Scientist: This site on 4-hydroxybenzoyl CoA thioesterase mixes greasy side chains with charged groups and exposed backbone. How does a binder cover such a surface without stranding polar atoms away from water?

The target sequence is MHKLYEVRIAWGDCDPAGIVFYPNYFAWFNAATDTLFARAGLSLEEAMARHGILGWPMVDAHASFRMSSRFGEILRIESHLHAFRHSSFEVHHRACKADGTLAVEARDIRVWAAGEAGRLRGQRVPDEVRELFVRGRDEGSKQA

The starting binder, a 75-residue minibinder, is DDDDDDDDEEKFERLWKKAYKKFEKFLKKKGGIEGVTLKDILKFIKELLDEDDDDSFHLFAQAQFFLQYFKKKNS

The predicted pose of the binder on its target:
């Protein structure tokens, strides 16, 4: 059994009603994406050092909020690389409660971002990075 | 003929320029990056979401990237 990224929901993650303030899911999806790459063999720190990027920031996102999540609950986030484009890639996420109930389904577009902080631009995702996700499967992921 | 890629890059550049300006303003108010935590950045961005809306959501999603970048640059 494998979990890609797990979150215990704290009060600081919630609105006054004790329900997760929805943008916090995207902070968790950032961490889940970093975890996905690290498990594939390329941590963000390694990518920055080896490929000269500043990161893979999100440029677009779509989410379906199927159920609310509350203070004290545990979310398990499974993520997979859906597709590479030229300088961007799409990651899909499923945030499930401890009992397996699907709470949030999402996808985001991230950019392979290089340059200086005031002038970041997308750069082509290197072939060796693409190969991290082709070798075993390109339609879905195995369990981590 | 990769229109999606051109749109992604153009959208990223626009959002990044906007985000960078807002984050610089935030850092000026804090007196620099020293001691700034992810919670501080998320709180700042949450206040922006409460005020105005539109592209501020992408700033929130980028908060971790901003923190990592600026802490690394200033360490």
């Amino acid at each position: 059994m494998h979990k890609l990224y797990e979150v215990r929901i704290a009060w600081g993650d919630c609105d006054p009603a004790g329900i997760v303030f929805y943008p916090n899911y995207f902070a968790w999806f950032n961490a889940a994406t970093d975890t996905l790459f690290a498990r594939a063999g390329l941590s963000l720190e390694e990518a920055m050092a080896r490929h000269g990027i500043l990161g893979w920031p999100m440029v677009d996102a779509h989410a379906s909020f199927r159920m609310s999540s509350r203070f004290g609950e545990i979310l398990r986030i499974e993520s997979h690389l859906h597709a590479f484009r030229h300088s961007s890639f799409e990651v899909h996420h499923r945030a499930c409660k401890a009992d397996g109930t699907l709470a949030v389904e999402a996808r985001d577009i991230r950019v392979w971002a290089a340059g200086e902080a005031g002038r970041l631009r997308g750069q082509r995702v290197p072939d060796e990075v693409r190969e991290l996700f082709v070798r075993g499967r390109d339609e879905g992921s195995k369990q981590a | 003929d990769d229109d999606d890629d051109d749109d992604d890059e153009e959208k990223f550049e626009r959002l990044w320029k906007k985000a960078y300006k807002k984050f610089e303003k935030f850092l000026k108010k804090k007196g620099g990056i020293e001691g700034v935590t992810l919670k501080d950045i998320l709180k700042f961005i949450k206040e922006l979401l409460d005020e105005d809306d539109d592209d501020s959501f992408h700033l929130f999603a980028q908060a971790q990237f901003f923190l990592q970048y600026f802490k690394k640059k200033n360490s």

Colleague: We can follow that through swaps in the binder, comparing each step with the reference, the best design so far. Every structure and binding outcome here is a computer prediction, not a measurement.

Scientist: Does swapping A to L at position 61, Y to L at 69 and K to A at 73 reduce binding?

Colleague: No, predicted binding rises greatly, and this becomes the reference. The binder's alanine touches only target M58, while L61 also reaches target F26, D60 and A61, plausibly filling a gap. L69 keeps target L54 but gives up A117, and position 73 has no steady contact either way. No swap earns the credit alone.

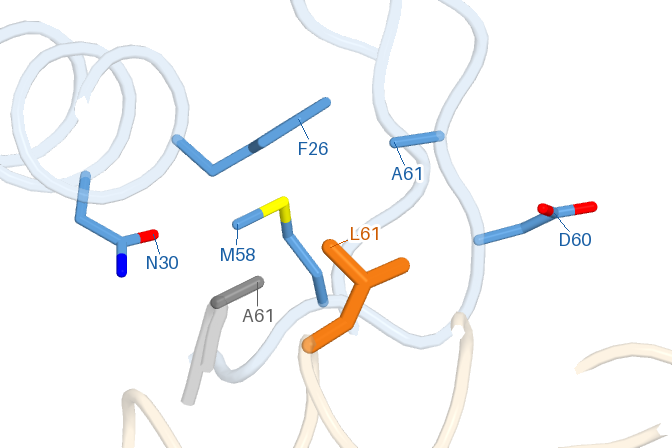
A to L at position 61, with the old side chain gray, the new one orange, and target F26, M58, D60 and A61 blue. Dashes in these pictures mark polar contacts in a single prediction; some don't hold up in repeat predictions, and the text doesn't count them.

Scientist: True or false: E to D at position 51, Q to H at 64 and L to Y at 69 would boost affinity.

Colleague: False; predicted affinity falls sharply. Position 51 stays off the target. H64 settles against target A27, which glutamine only grazes, and Y69 regains target A117. These added contacts don't explain the loss.

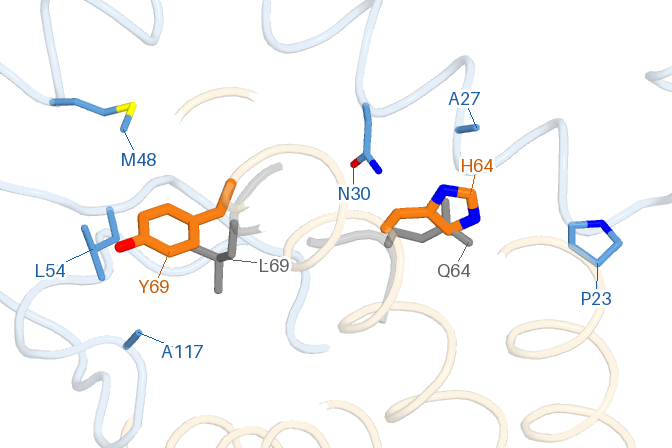
Q to H at position 64 and L to Y at 69, with target A27, N30, L54 and A117.

Scientist: With G to N at position 35, Q to N at 64 and L to M at 69, does the binder hold on as well?

Colleague: No, it is predicted to hold on less well. Contacts at 35 and 64 are unchanged, but M69 loses target L54, and binder F65 loses target L120. Leucine's branched tip may suit this patch better than flexible methionine.

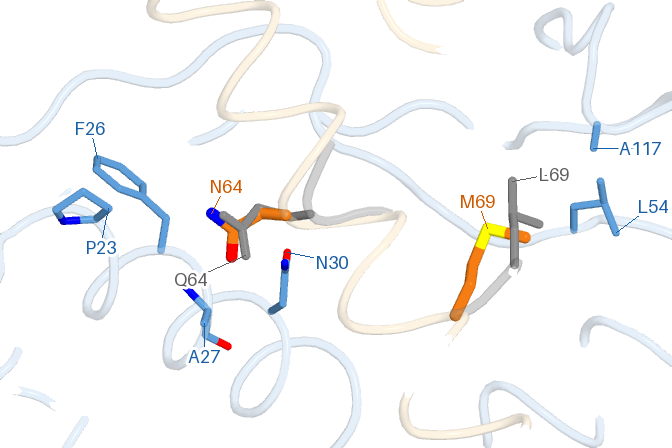
Q to N at position 64 and L to M at 69, with target A27, N30 and L54.

Scientist: Are D to K at position 3, F to L at 57 and F to V at 60 likely to make it stickier?

Colleague: No, it is expected to be far less sticky. Position 3 remains unengaged. L57 keeps target F26 but loses A61, while V60 loses target F26 and only brushes P23. Smaller side chains probably cover this ring-rich patch less fully than phenylalanines do.

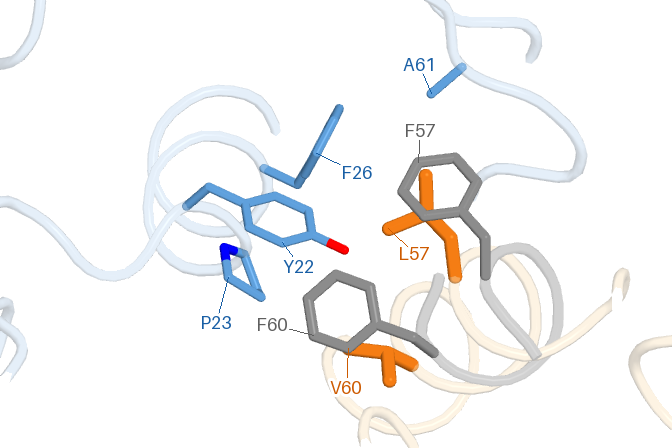
F to L at position 57 and F to V at 60, with target P23, F26 and A61.

Scientist: Do E to D at position 13 and L to K at 49 reduce binding?

Colleague: Yes, predicted binding drops a long way. The shorter D13 loses glutamate's salt bridge to target R121, and K49 loses leucine's nonpolar contact with target P23. Binder H58 also loses its hydrogen bond to target D60. Either swap could be responsible.

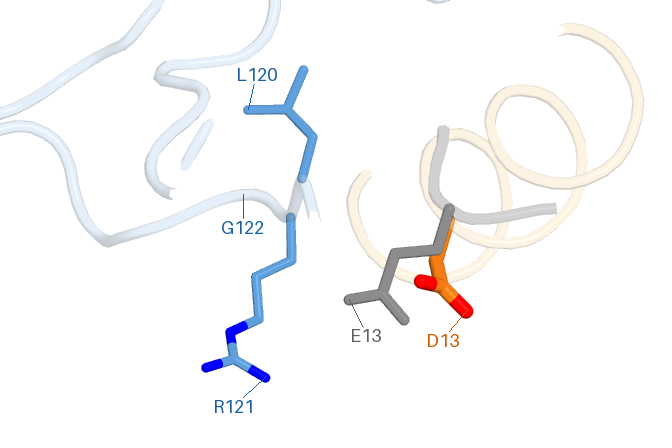
E to D at position 13, with target L120 and R121.

Scientist: True or false: Y to Q at position 20 and F to M at 57 would raise affinity.

Colleague: False; computed affinity is much lower. In the reference, Y20 lies against target A117 and G118, and F57 against target F26 and A61. Removing both rings may loosen both patches, but the variant's placement is too uncertain to describe new contacts.

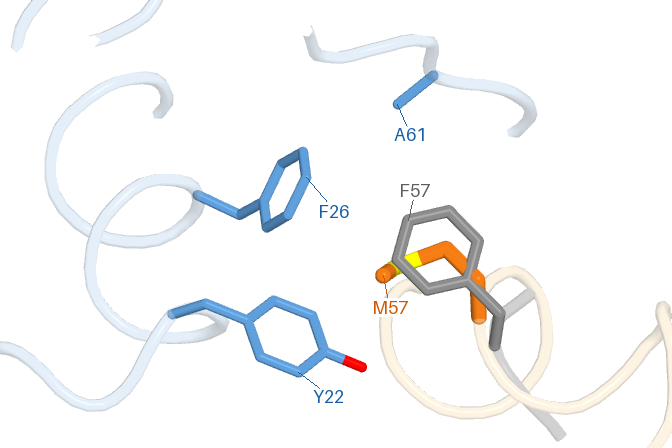
F to M at position 57, with target Y22, F26 and A61.

Scientist: Does the variant with F to I at position 12 and L to M at 61 keep its grip?

Colleague: No, its modelled grip is far weaker. Binder F12 sits among target P57, V59, V111, A113, L120 and R121, and isoleucine no longer reaches A113 or R121. M61 gains a backbone hydrogen bond with target N30 but loses D60 and A61. Both replacements are hydrophobic, so shape probably matters too.

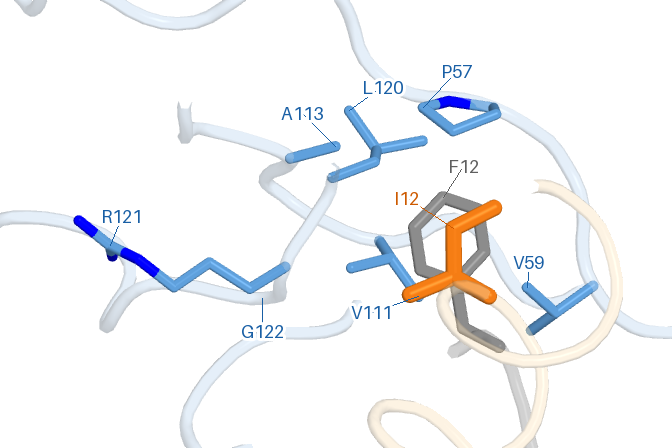
F to I at position 12, with target P57, V59, V111, A113, L120 and R121.

Scientist: Would Y to Q at position 20, F to L at 65 and Q to L at 68 make it stickier?

Colleague: No, the prediction is much less sticky. The reference's F65 spans target L54, G55, P57 and L120, while its Q68 just skims L44. Losing the rings at 20 and 65 may be costly, though there is no reliable bound structure to show it.

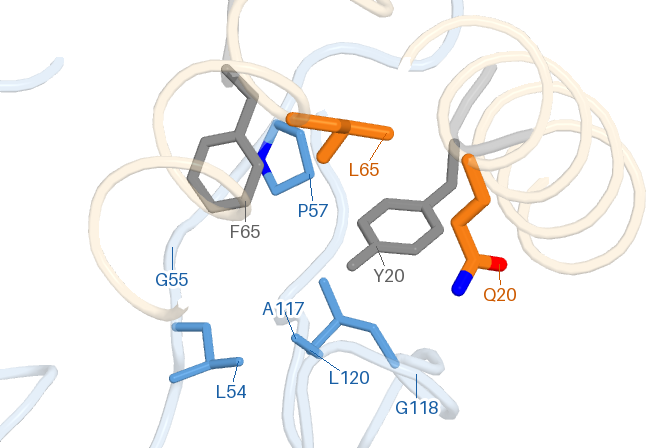
F to L at position 65 and Y to Q at 20, with target L54, P57, A117, G118 and L120.

Scientist: Do Y to Q at position 20, F to M at 57 and H to W at 58 weaken binding?

Colleague: Yes, predicted binding is far weaker. Binder H58 hydrogen-bonds to target D60 in the reference, but where tryptophan would sit is unclear, as the whole complex is uncertain. The other two swaps already fare badly together, so we learn only that W58 doesn't rescue them.

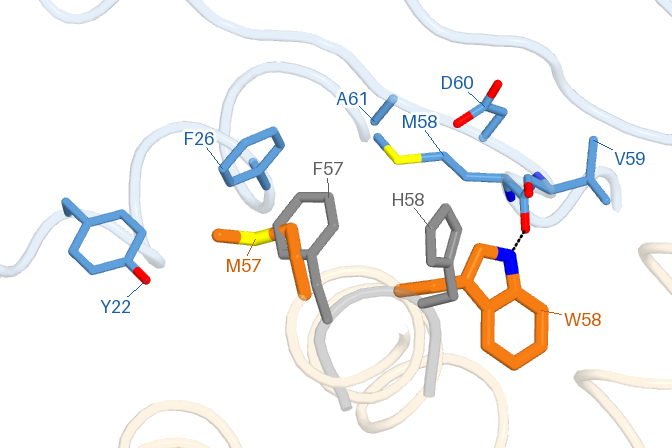
H to W at position 58 and F to M at 57, with target F26, V59, D60 and A61.

Scientist: True or false: D to A at position 5, H to R at 58 and Q to N at 64 would boost affinity.

Colleague: False; predicted affinity goes down. R58 forms a salt bridge with target D60, and N64 stays marginal. But A5 loses aspartate's contacts with target R85 and H86, including a backbone hydrogen bond, and binder L69 leaves target L54. The new charge pair apparently doesn't compensate.

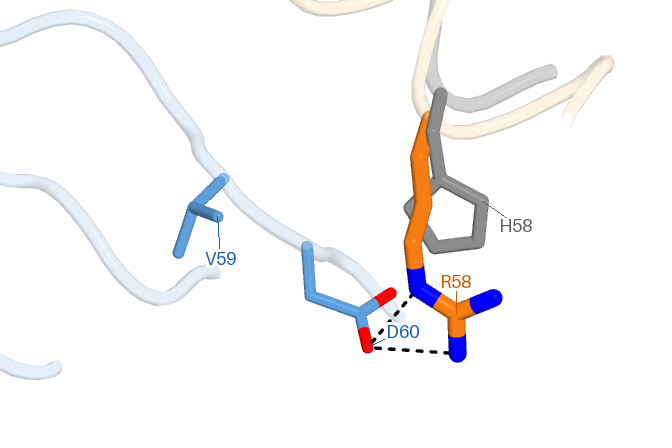
H to R at position 58, with target V59 and D60.

Scientist: With D to N at position 4, Y to W at 20 and K to R at 72, does it still hold on as well?

Colleague: Yes, and it is predicted to hold better, so this becomes the reference. N4 grazes target R85. W20 meets target A117 and G118 as tyrosine does, perhaps covering that loop more fully. R72 keeps target M48 and adds a hydrogen bond to the backbone of L54. Their contributions can't be separated.

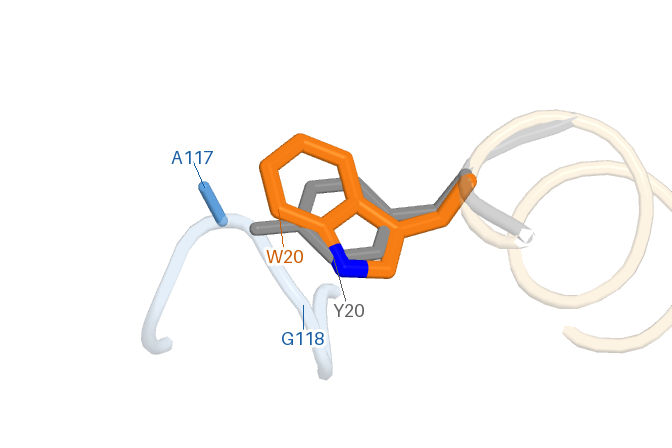
Y to W at position 20, with target A117 and G118.

Scientist: Are D to P at position 5, F to L at 12 and F to V at 65 likely to add stickiness?

Colleague: No, it is expected to be less sticky. P5 loses the hydrogen bond to target H86, L12 loses target A113, and V65 retains none of phenylalanine's steady contacts. Binder L69 and R72 also part from target L54, suggesting that F65 helps seat its helix.

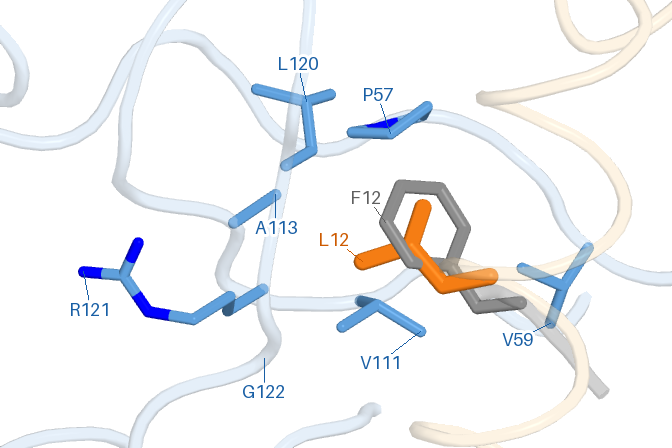
F to L at position 12, with target P57, V59, V111, A113 and L120.

Scientist: Do D to Y at position 8 and Q to L at 62 reduce binding?

Colleague: No, they increase predicted binding, giving a new reference. Position 8 gives up a salt bridge to target R85 and a hydrogen bond to S88. Its tyrosine instead rests against target V59, D60, R85 and I109, hydrogen-bonding to D60. L62 trades a hydrogen bond to target M58's backbone for contact with V59. Burying more nonpolar surface may outweigh the lost polar bonds. Nearby, binder D6 replaces D5 against target H86.

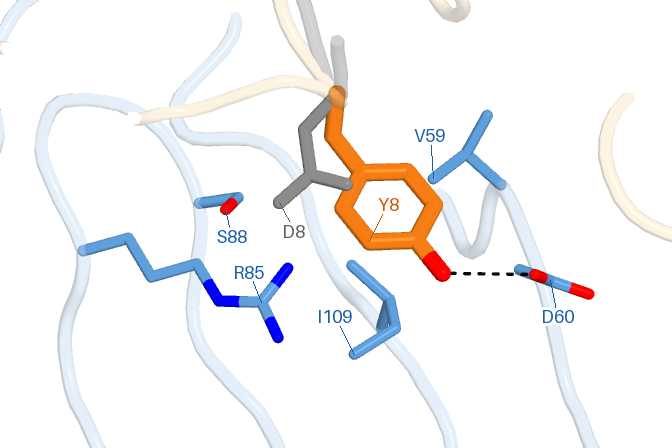
D to Y at position 8, with target V59, D60, R85, S88 and I109.

Scientist: True or false: D to A at position 5 and E to Q at 9 would improve affinity.

Colleague: False; computed affinity stays about level, and the reference stands. D5 now has no steady contact to lose. Q9 exchanges hydrogen bonds with target H86 and S87 for one to G122's backbone, and binder E13 regains target R121, possibly an even trade.

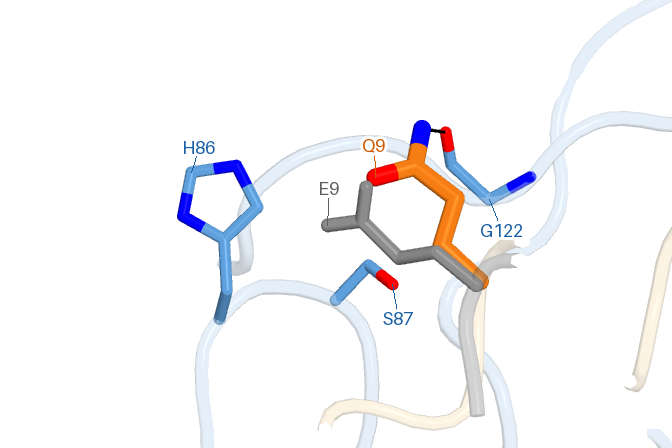
E to Q at position 9, with target H86, S87 and G122.

Scientist: Does it hold on as well with Y to N at position 8, L to V at 49 and F to Y at 57?

Colleague: No, its predicted hold is weaker. N8 hydrogen-bonds to target S88 but loses V59, D60 and R85. V49 falls short of target P23. Y57 bonds to target A61's backbone but leaves F26. The new hydrogen bonds seem not to repay the lost packing.

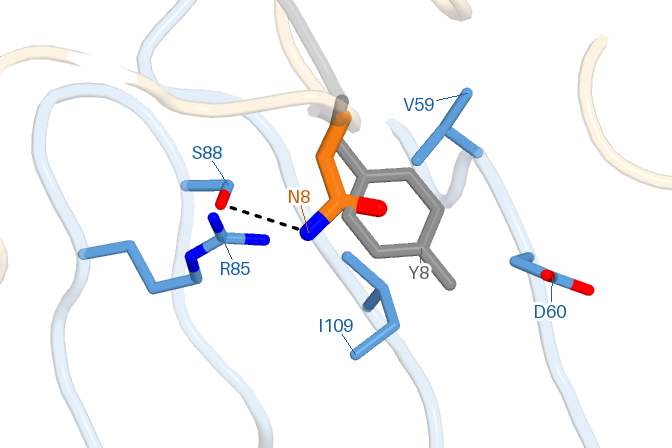
Y to N at position 8, with target V59, D60, R85, S88 and I109.

Scientist: Are F to Y at position 12 and L to I at 69 likely to make it stickier?

Colleague: No, the prediction is less sticky. Y12 keeps only target V59 and V111, perhaps because its hydroxyl suits that greasy pocket poorly. I69, branched closer to the backbone, loses target L54, and binder D6 loses target R85 and H86.

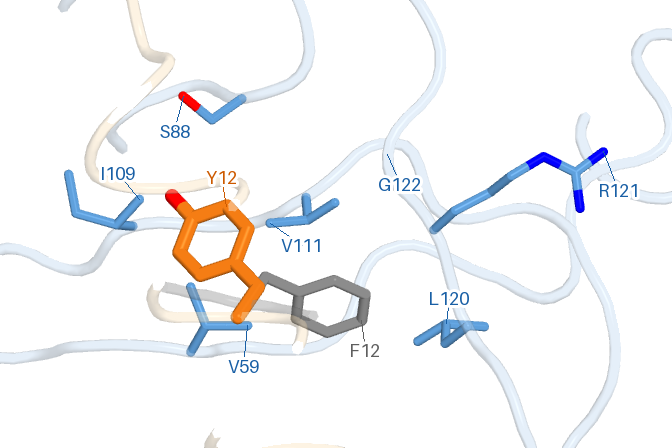
F to Y at position 12, with target V59, V111, L120 and R121.

Scientist: Which design comes out best overall?

Colleague: The one carrying Y8, N4, W20, L61, L62, L69, R72 and A73. It is predicted to bind far better than the start, with a confidently modelled interface.

Its sequence is DDDNDDDYEEKFERLWKKAWKKFEKFLKKKGGIEGVTLKDILKFIKELLDEDDDDSFHLFLLAQFFLQLFKRANS

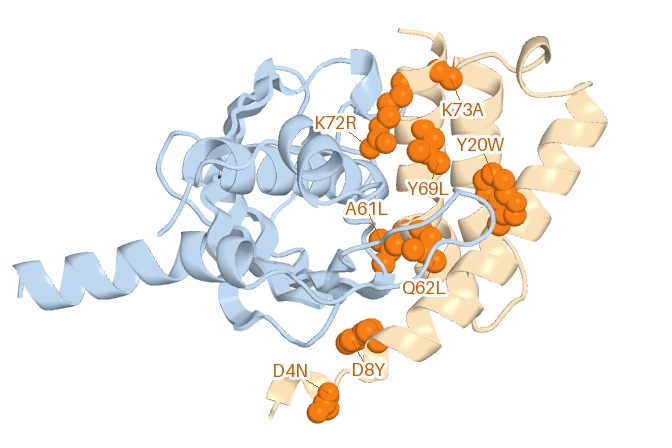
The final complex, with the target pale blue, the binder pale orange, and side chains that differ from the start as orange spheres.

Scientist: So what does this target want from a binder?

Colleague: The predictions favor broad, closely fitted nonpolar contact, though the grouped swaps make each preference an inference. On the binder's first helix, that means tyrosine at 8 across target V59 and I109, phenylalanine at 12 in the pocket around V111 and L120, and a large aromatic at 20 against A117 and G118.

On the third helix, they favor phenylalanines at 57 and 60 against target F26, and another at 65 over P57. Leucines suit 61, 62 and 69, meeting target M58, V59 and L54 respectively, as well as 49 on the second helix, beside target P23. Polar groups accompany this packing: binder K11 and H58 pair with target D60, acidic D6 and E9 meet the target's H86 loop, and R72 bonds to the backbone of target L54.

The predictions argue against shrinking the aromatics, adding a hydroxyl at 12 or 57, putting a charge at 49, or replacing leucine at 69. They also discourage giving up fitted nonpolar contact just to gain a hydrogen bond.